The surface this binder covers on bacterial dihydrofolate reductase is a largely hydrophobic stretch of helix, bordered by loops that carry charged side chains.

The target's sequence is: MKKKPRISIIVAIAENRAIGKNNQLLWDIPEDLAHFKEKTLGHPVIMGERTYRSIGRLLPKRANIILTMDQNFKCDGAQIAHSLEEAFETAAKYDEEEIFVIGGGMVYKSALPFADKLYLTIVDGDFDADVYFPEYDKIFTKVISEESHDNGKNKFKFLELVKE

The starting design, a 64-residue minibinder, is: MRELLEKLYRAYREDNVEEFIRAYHELREKLSPEEAKALYRIIYRAFMLGDFDKETIEKFRRAR

The two are predicted to dock like this:
């Protein structure tokens, strides 16, 4: 009997849940880039087509699943999914332990009800944005890890949250 | 500037994430906003794609 992998979301948000504006990041925090790599390396990642185009390439050393409504979308080296259920099923073939949803905003919103764990970077402050992470704090109520950081430019926290 | 860029490259080669980030922040304090944004794009590629070499550092230095 195969275990179902944990479905995890990883995201950086401001205190007002802002993610981005005009397809651009709201902050430059290299610590968060390192954290993202550390958590996702070796695990399948699920991303929307717009997030793929923003990154510009496939993430190395991870199975890349691109979720798109475009039936003609093609990307050598990636797996293409046309529904969130298909994306989860495809990702589970690569890893028994954990799969990561890495964005963007619509994918986060669709995935949140199915996620088992949230890796959350909270950047101090409110930011003006046009993409926001959904309300999560009534669903993901148990903090199992918290690290606070201040790099002189930004204050931020790495949180790991589960339900209950 | 040159010394900090060499420190950044060495930290990357040695897989010393803490030293790499420290060197980045020291460099950023000496850069204009446009230069800092260019450096961050380099850092982004280093972490996200594993794409960082001496040529990248030299191109950044010359572009200044």
């Amino acid at each position: 009997m195969k275990k179902k992998p944990r479905i995890s979301i990883i995201v950086a948000i401001a205190e007002n849940r802002a993610i981005g504006k005009n397809n651009q990041l709201l902050w430059d925090i290299p610590e968060d880039l390192a954290h993202f790599k550390e958590k996702t390396l070796g695990h399948p990642v699920i991303m929307g087509e717009r997030t793929y185009r923003s990154i510009g390439r496939l993430l190395p050393k991870r199975a890349n699943i691109i979720l798109t409504m475009d039936q003609n979308f093609k990307c050598d080296g990636a797996q293409i999914a046309h529904s969130l259920e298909e994306a989860f099923e495809t990702a589970a073939k690569y890893d028994e332990e954990e799969i990561f949803v890495i964005g963007g905003g619509m994918v986060y919103k669709s995935a949140l009800p199915f996620a088992d764990k949230l890796y959350l970077t909270i950047v101090d402050g409110d930011f003006d944005a046009d993409v926001y992470f959904p309300e999560y704090d009534k669903i993901f109520t148990k903090v199992i890890s918290e690290e606070s950081h201040d790099n002189g430019k930004n204050k931020f926290k790495f949180l790991e949250l589960v339900k209950e | 500037m040159r010394e900090l860029l060499e420190k950044l490259y060495r930290a990357y080669r040695e897989d010393n994430v803490e030293e790499f980030i420290r060197a980045y922040h020291e460099l950023r304090e000496k850069l204009s906003p446009e230069e800092a944004k260019a450096l961050y794009r380099i850092i982004y590629r280093a972490f996200m794609l594993g794409d960082f070499d001496k040529e990248t550092i030299e191109k950044f230095r010359r572009a200044r």

The binder's second helix lies against target Pro30 and Glu31, while its third runs past Leu33 toward Arg57. All structures and changes in binding described here come from computation, and none has been checked by experiment. Each trial makes one substitution in the parent, the best design up to that point.

What is the verdict on Arg28Lys: a help, a hindrance, or neither? A hindrance, by prediction. Binder Arg28 hydrogen-bonds to the backbone of target Asp28 and packs against target Lys153, despite their like charges. Lysine loses both contacts but stays near that positive charge, so it probably keeps the repulsion without the compensation. A new contact between binder Tyr40 and target Leu25 does not make up the difference.

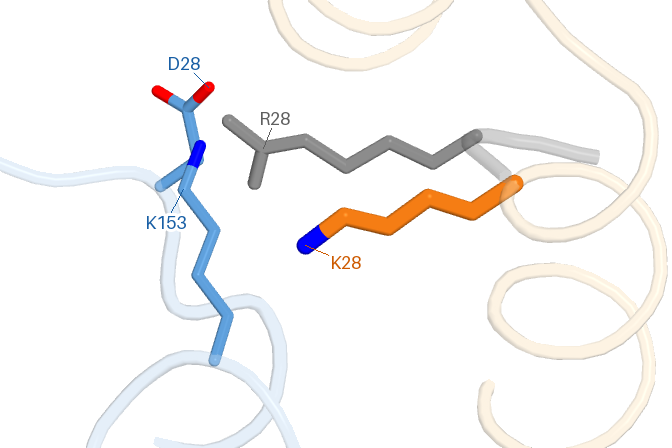
Arg28Lys beside target Asp28 and Lys153, with the old side chain in gray, the new one in orange and target residues in blue. These views use one predicted model apiece and draw its polar contacts as dashes; some don't hold up in repeat predictions, and the text doesn't count them.

Is the His25Asn variant predicted to bind less well than the parent? Yes, much weaker binding is predicted. Binder His25, on the second helix, rests against target Pro30 and Asn151 and hydrogen-bonds to Glu31. Asparagine keeps the hydrogen bond but loses the packing, which suggests that the ring's surface matters. Elsewhere, binder Met48 shifts from target Leu33 to Ile55, and binder Ile43 meets Leu33.

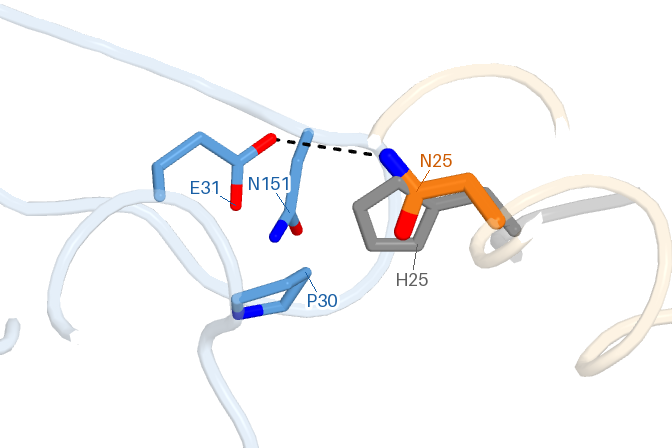
His25Asn with target Pro30, Glu31 and Asn151.

Would Met48Phe be a step backward for this binder? Yes, a large one in the prediction. From the third helix, binder Met48 reaches a hydrophobic cluster of target Leu33, Phe36 and Leu59. With phenylalanine, the binder cannot be placed reliably, so the new contacts are unknown. A rigid ring may not fit where flexible methionine does.

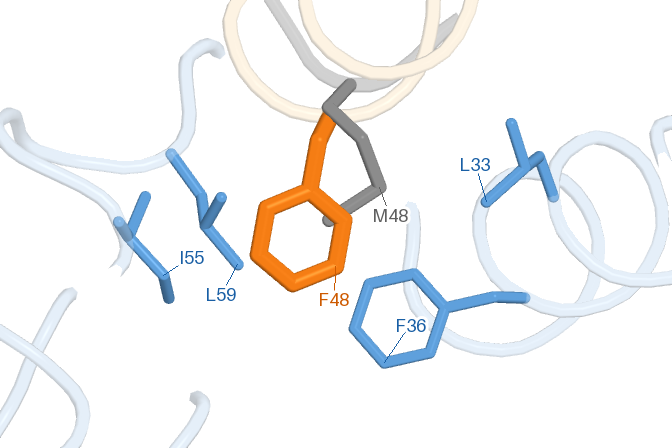
Met48Phe with target Leu33, Phe36, Ile55 and Leu59.

How would you describe the impact of Tyr40Phe on binding? Positive, according to the prediction. Binder Tyr40, on the third helix, packs against target Asp28, Ile29, Pro30 and Leu33 and hydrogen-bonds to the Ile29 backbone. Phenylalanine gives up that bond but keeps the packing. Binder Lys37 also gains packing and a salt bridge with target Asp28, and binder Arg28 no longer sits close to the charge of target Lys153. These shifts, or not having to bury a hydroxyl, may explain the gain. Tyr40Phe is carried forward.

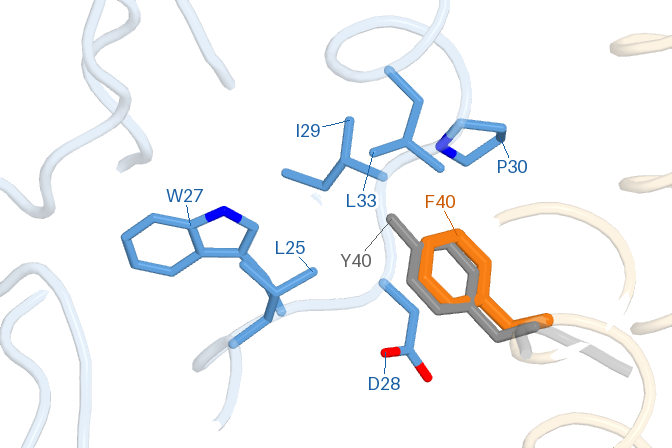
Tyr40Phe among target Leu25, Trp27, Asp28, Ile29, Pro30 and Leu33.

Does Tyr24Leu help, hinder, or do neither? It is predicted to hinder greatly. Binder Tyr24, on the second helix, lies against target Pro30, and the leucine variant has no dependable modelled arrangement. Aromatic faces pair well with proline rings, and a shorter, branched side chain may be a poor replacement.

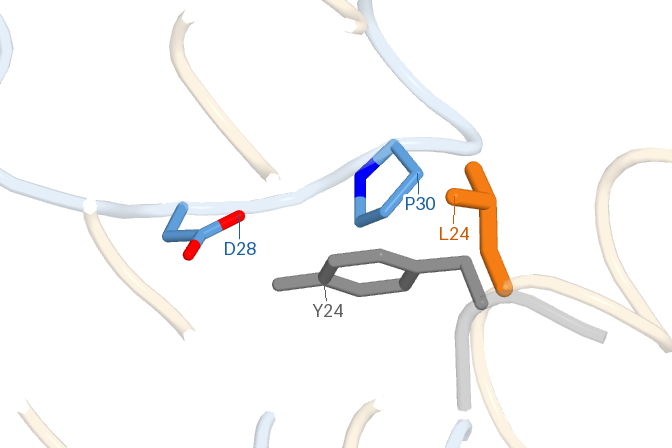
Tyr24Leu near target Asp28 and Pro30.

Is His25Leu expected to bind less well than the parent? Yes, far weaker binding is expected. Leucine still touches target Asn151 but loses both the packing on Pro30 and the hydrogen bond to Glu31, and binder Lys37 lets go of target Asp28. Taken with the asparagine result, this suggests that the position needs a ring's shape as well as a polar group.

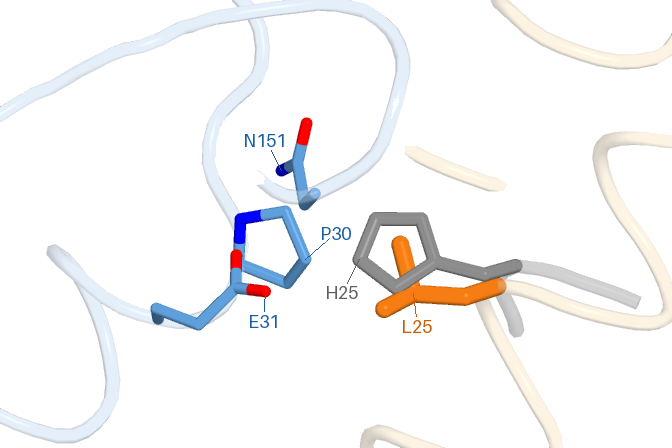
His25Leu with target Pro30, Glu31 and Asn151.

Would Ile21Glu set the binder back? Yes, modelled binding worsens sharply. Binder Ile21, on the second helix, packs against target Pro30 and Glu31. The glutamate variant yields no trustworthy complex, plausibly because it replaces a hydrophobic contact with a negative charge beside the target's own glutamate.

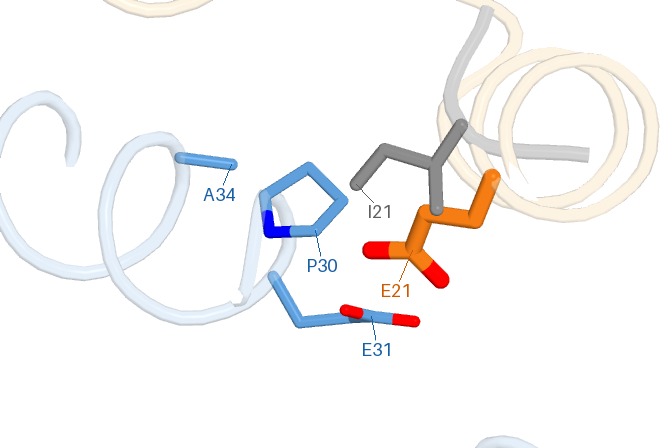
Ile21Glu near target Pro30, Glu31 and Ala34.

What impact does Asp51Glu have on binding? A negligible one, most likely, with the prediction about level. Binder Asp51, in the loop after the third helix, forms a salt bridge with target Arg57, and the longer glutamate does the same. Binder Lys37 loses its hold on target Asp28 and binder Arg28 nears the charge of target Lys153, at no evident net cost. The parent keeps aspartate.

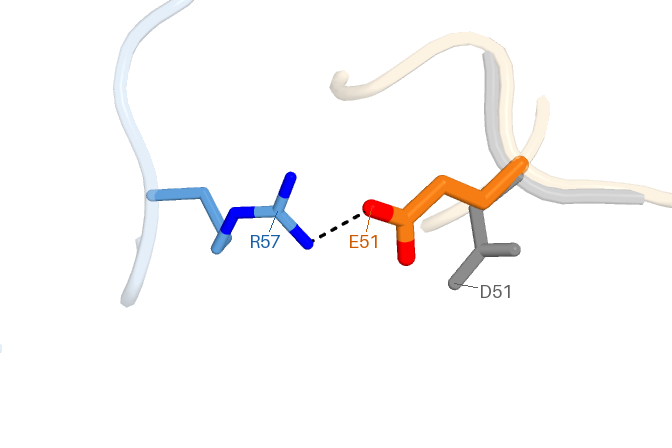
Asp51Glu beside target Arg57.

With Phe40 in place, is His25Asn a help, a hindrance, or neither? A large hindrance, as computed. Asparagine again holds the hydrogen bond to target Glu31 while losing Pro30 and Asn151. Binder Lys37 releases target Asp28, and binder Arg28 bonds to that residue's backbone but approaches the like charge of target Lys153. The lost packing is the feature shared with the earlier asparagine trial.

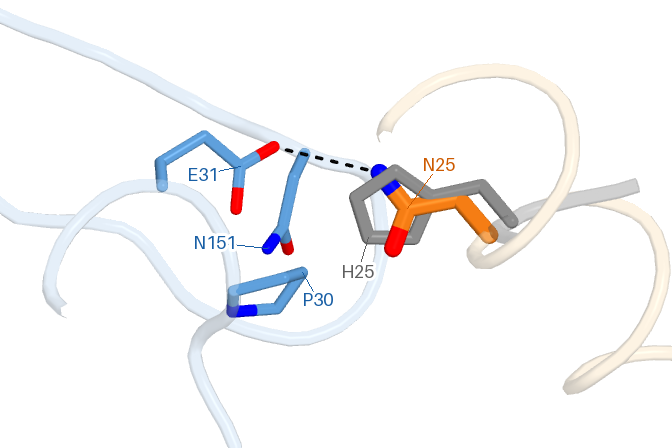
His25Asn in the Phe40 parent, with target Pro30, Glu31 and Asn151.

Is weaker binding predicted for Phe47Ala? Yes, the computed binding is far weaker. Binder Phe47, on the third helix, covers target Leu33 and Ala34. With alanine, the binder's position becomes uncertain. A lone methyl group probably leaves too much of this hydrophobic patch uncovered.

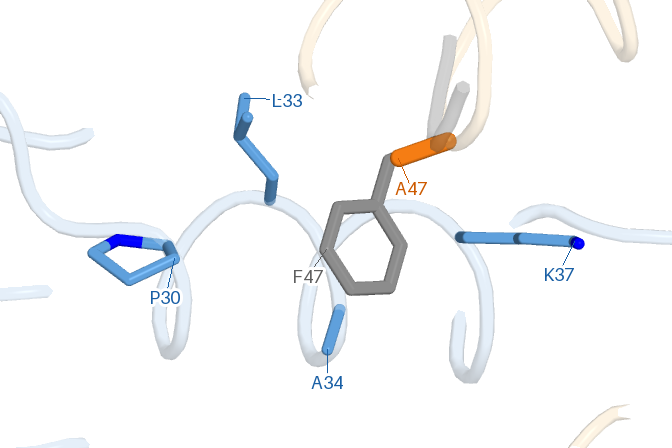
Phe47Ala near target Pro30, Leu33, Ala34 and Lys37.

Would Arg28Phe be a step backward? Yes, and the predicted step is large. In this parent, binder Arg28 simply packs against target Lys153, and phenylalanine does too, so the contacts do not explain the loss. An entirely nonpolar ring may be ill suited to this polar loop.

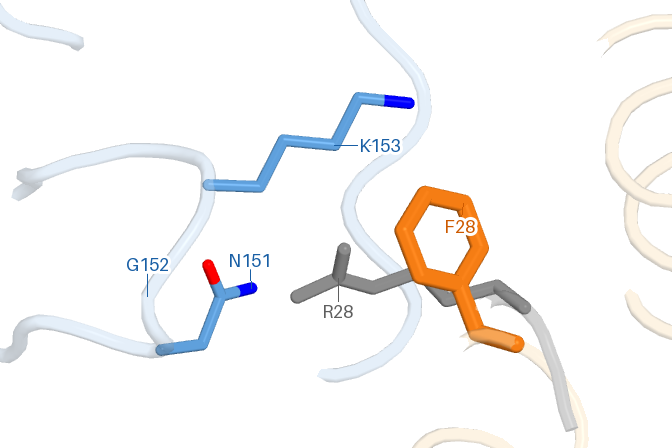
Arg28Phe beside target Asn151, Gly152 and Lys153.

How would you describe the effect of Asp51Gly? Strongly negative, going by the prediction. Glycine loses the salt bridge to target Arg57 and makes no lasting contact of its own, while binder Lys37 stops packing on target Asp28. Since glutamate is tolerated here, the missing negative charge is a likely cause, though glycine may also loosen the loop.

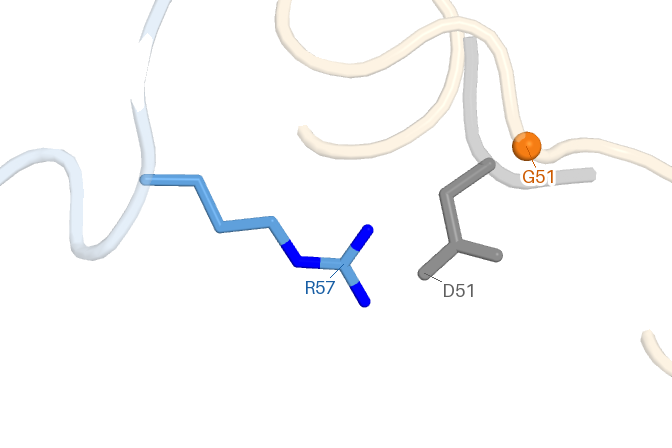
Asp51Gly beside target Arg57.

What is the verdict on Phe47Ile? It is predicted to help. Isoleucine keeps the packing on target Leu33 and gives up Ala34, so the contacts alone do not account for the gain. Given the alanine result, this spot seems to need hydrophobic bulk, and a compact, branched side chain may fit better than a ring. Phe47Ile joins Tyr40Phe in the parent.

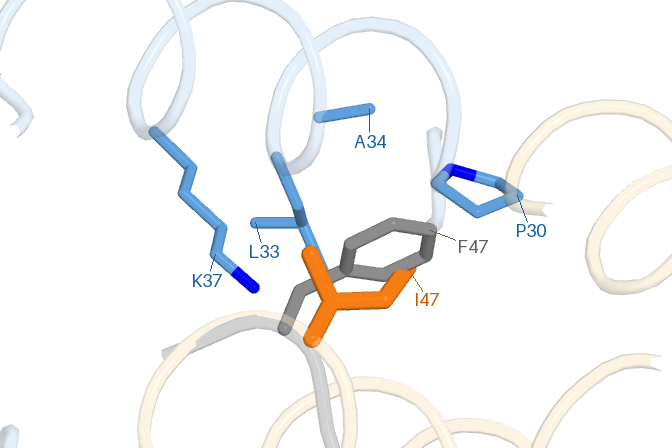
Phe47Ile near target Pro30, Leu33, Ala34 and Lys37.

Is His25Asn expected to weaken binding in the parent carrying Ile47? Yes, weaker binding is expected, though the drop is less severe than before. Histidine now packs against target Pro30, Glu31 and Asn151, and asparagine retains only the hydrogen bond to Glu31. Binder Tyr44 also loses target Leu25. New hydrogen bonds from binder Arg28 to target Asn151, and contact between binder Ile47 and target Ala34, may soften the loss.

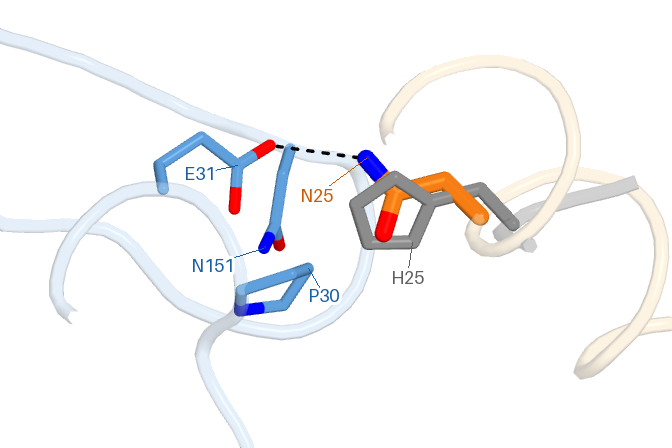
His25Asn in the Ile47 parent, with target Pro30, Glu31 and Asn151.

Is Arg28Tyr a step backward? Yes, computed binding worsens. Tyrosine packs against target Lys153 as arginine does. Binder Tyr24 gains a hydrogen bond to that lysine, while binder His25 stops packing on target Glu31. These changes offer no clear explanation, but with lysine and phenylalanine also faring worse, arginine's combination of reach and a flat, polar tip may be what suits this spot.

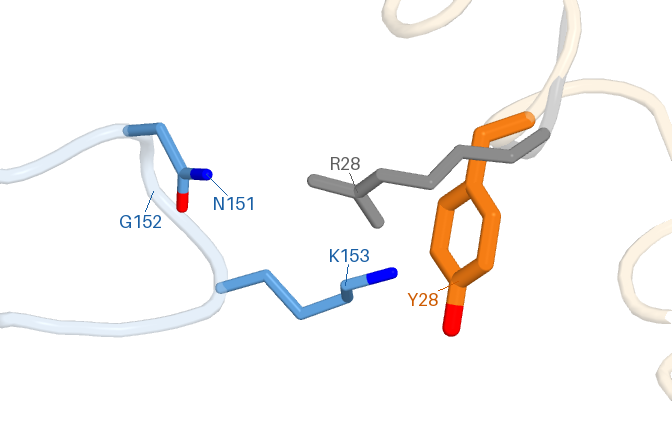
Arg28Tyr beside target Asn151, Gly152 and Lys153.

How does Gly50Asp affect binding? Hardly at all, by prediction. Binder Gly50, in the loop, has no persistent contact with the target. Aspartate forms salt bridges with target Lys37 and Lys61 and touches Pro60, and the backbone of binder Ile47 gains a hydrogen bond to target Lys37. Exposed salt bridges often barely repay the cost of displacing water, which may be the case here. The parent keeps glycine.

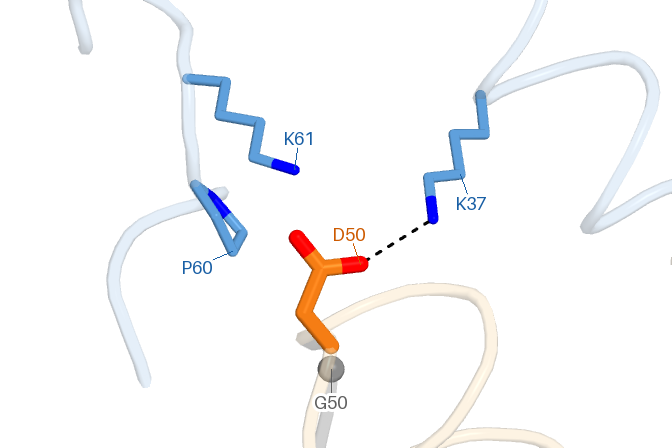
Gly50Asp with target Lys37, Pro60 and Lys61.

The best design overall carries Tyr40Phe and Phe47Ile. It is predicted to bind far better than the starting design, and its interface is modelled with confidence.

Its sequence is: MRELLEKLYRAYREDNVEEFIRAYHELREKLSPEEAKALFRIIYRAIMLGDFDKETIEKFRRAR

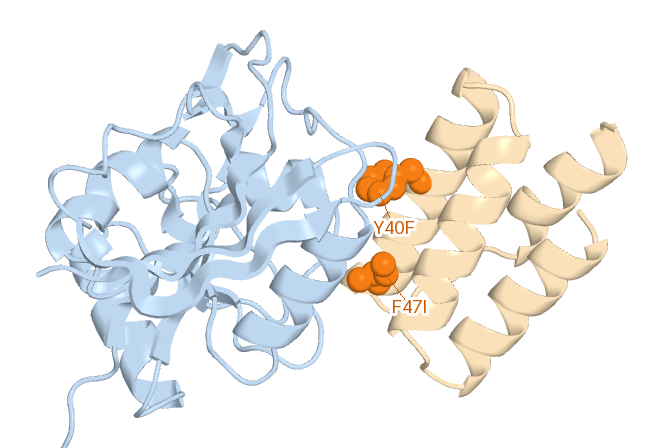
The final complex, with the target in pale blue, the binder in pale orange and the side chains at Tyr40Phe and Phe47Ile as orange spheres.

What, then, does this target want from a binder? The predictions favor well-fitted hydrophobic cover over target Pro30 and Leu33. On the binder's second helix, that means nonpolar Ile21, aromatic Tyr24, and His25, which both packs and hydrogen-bonds to target Glu31. On the third, it means phenylalanine at 40, isoleucine at 47 and flexible methionine at 48, with Tyr44 also touching target Leu33. Around this core, they favor arginine at binder position 28 and either acidic residue at 51, facing target Arg57.

The predictions argue against glutamate at binder position 21, leucine at 24, asparagine or leucine at 25, lysine or an aromatic ring at 28, alanine at 47, phenylalanine at 48 and glycine at 51. Extra salt bridges from position 50 bring no computed gain, so on this surface the fit of the core appears to matter more than added contacts at the rim.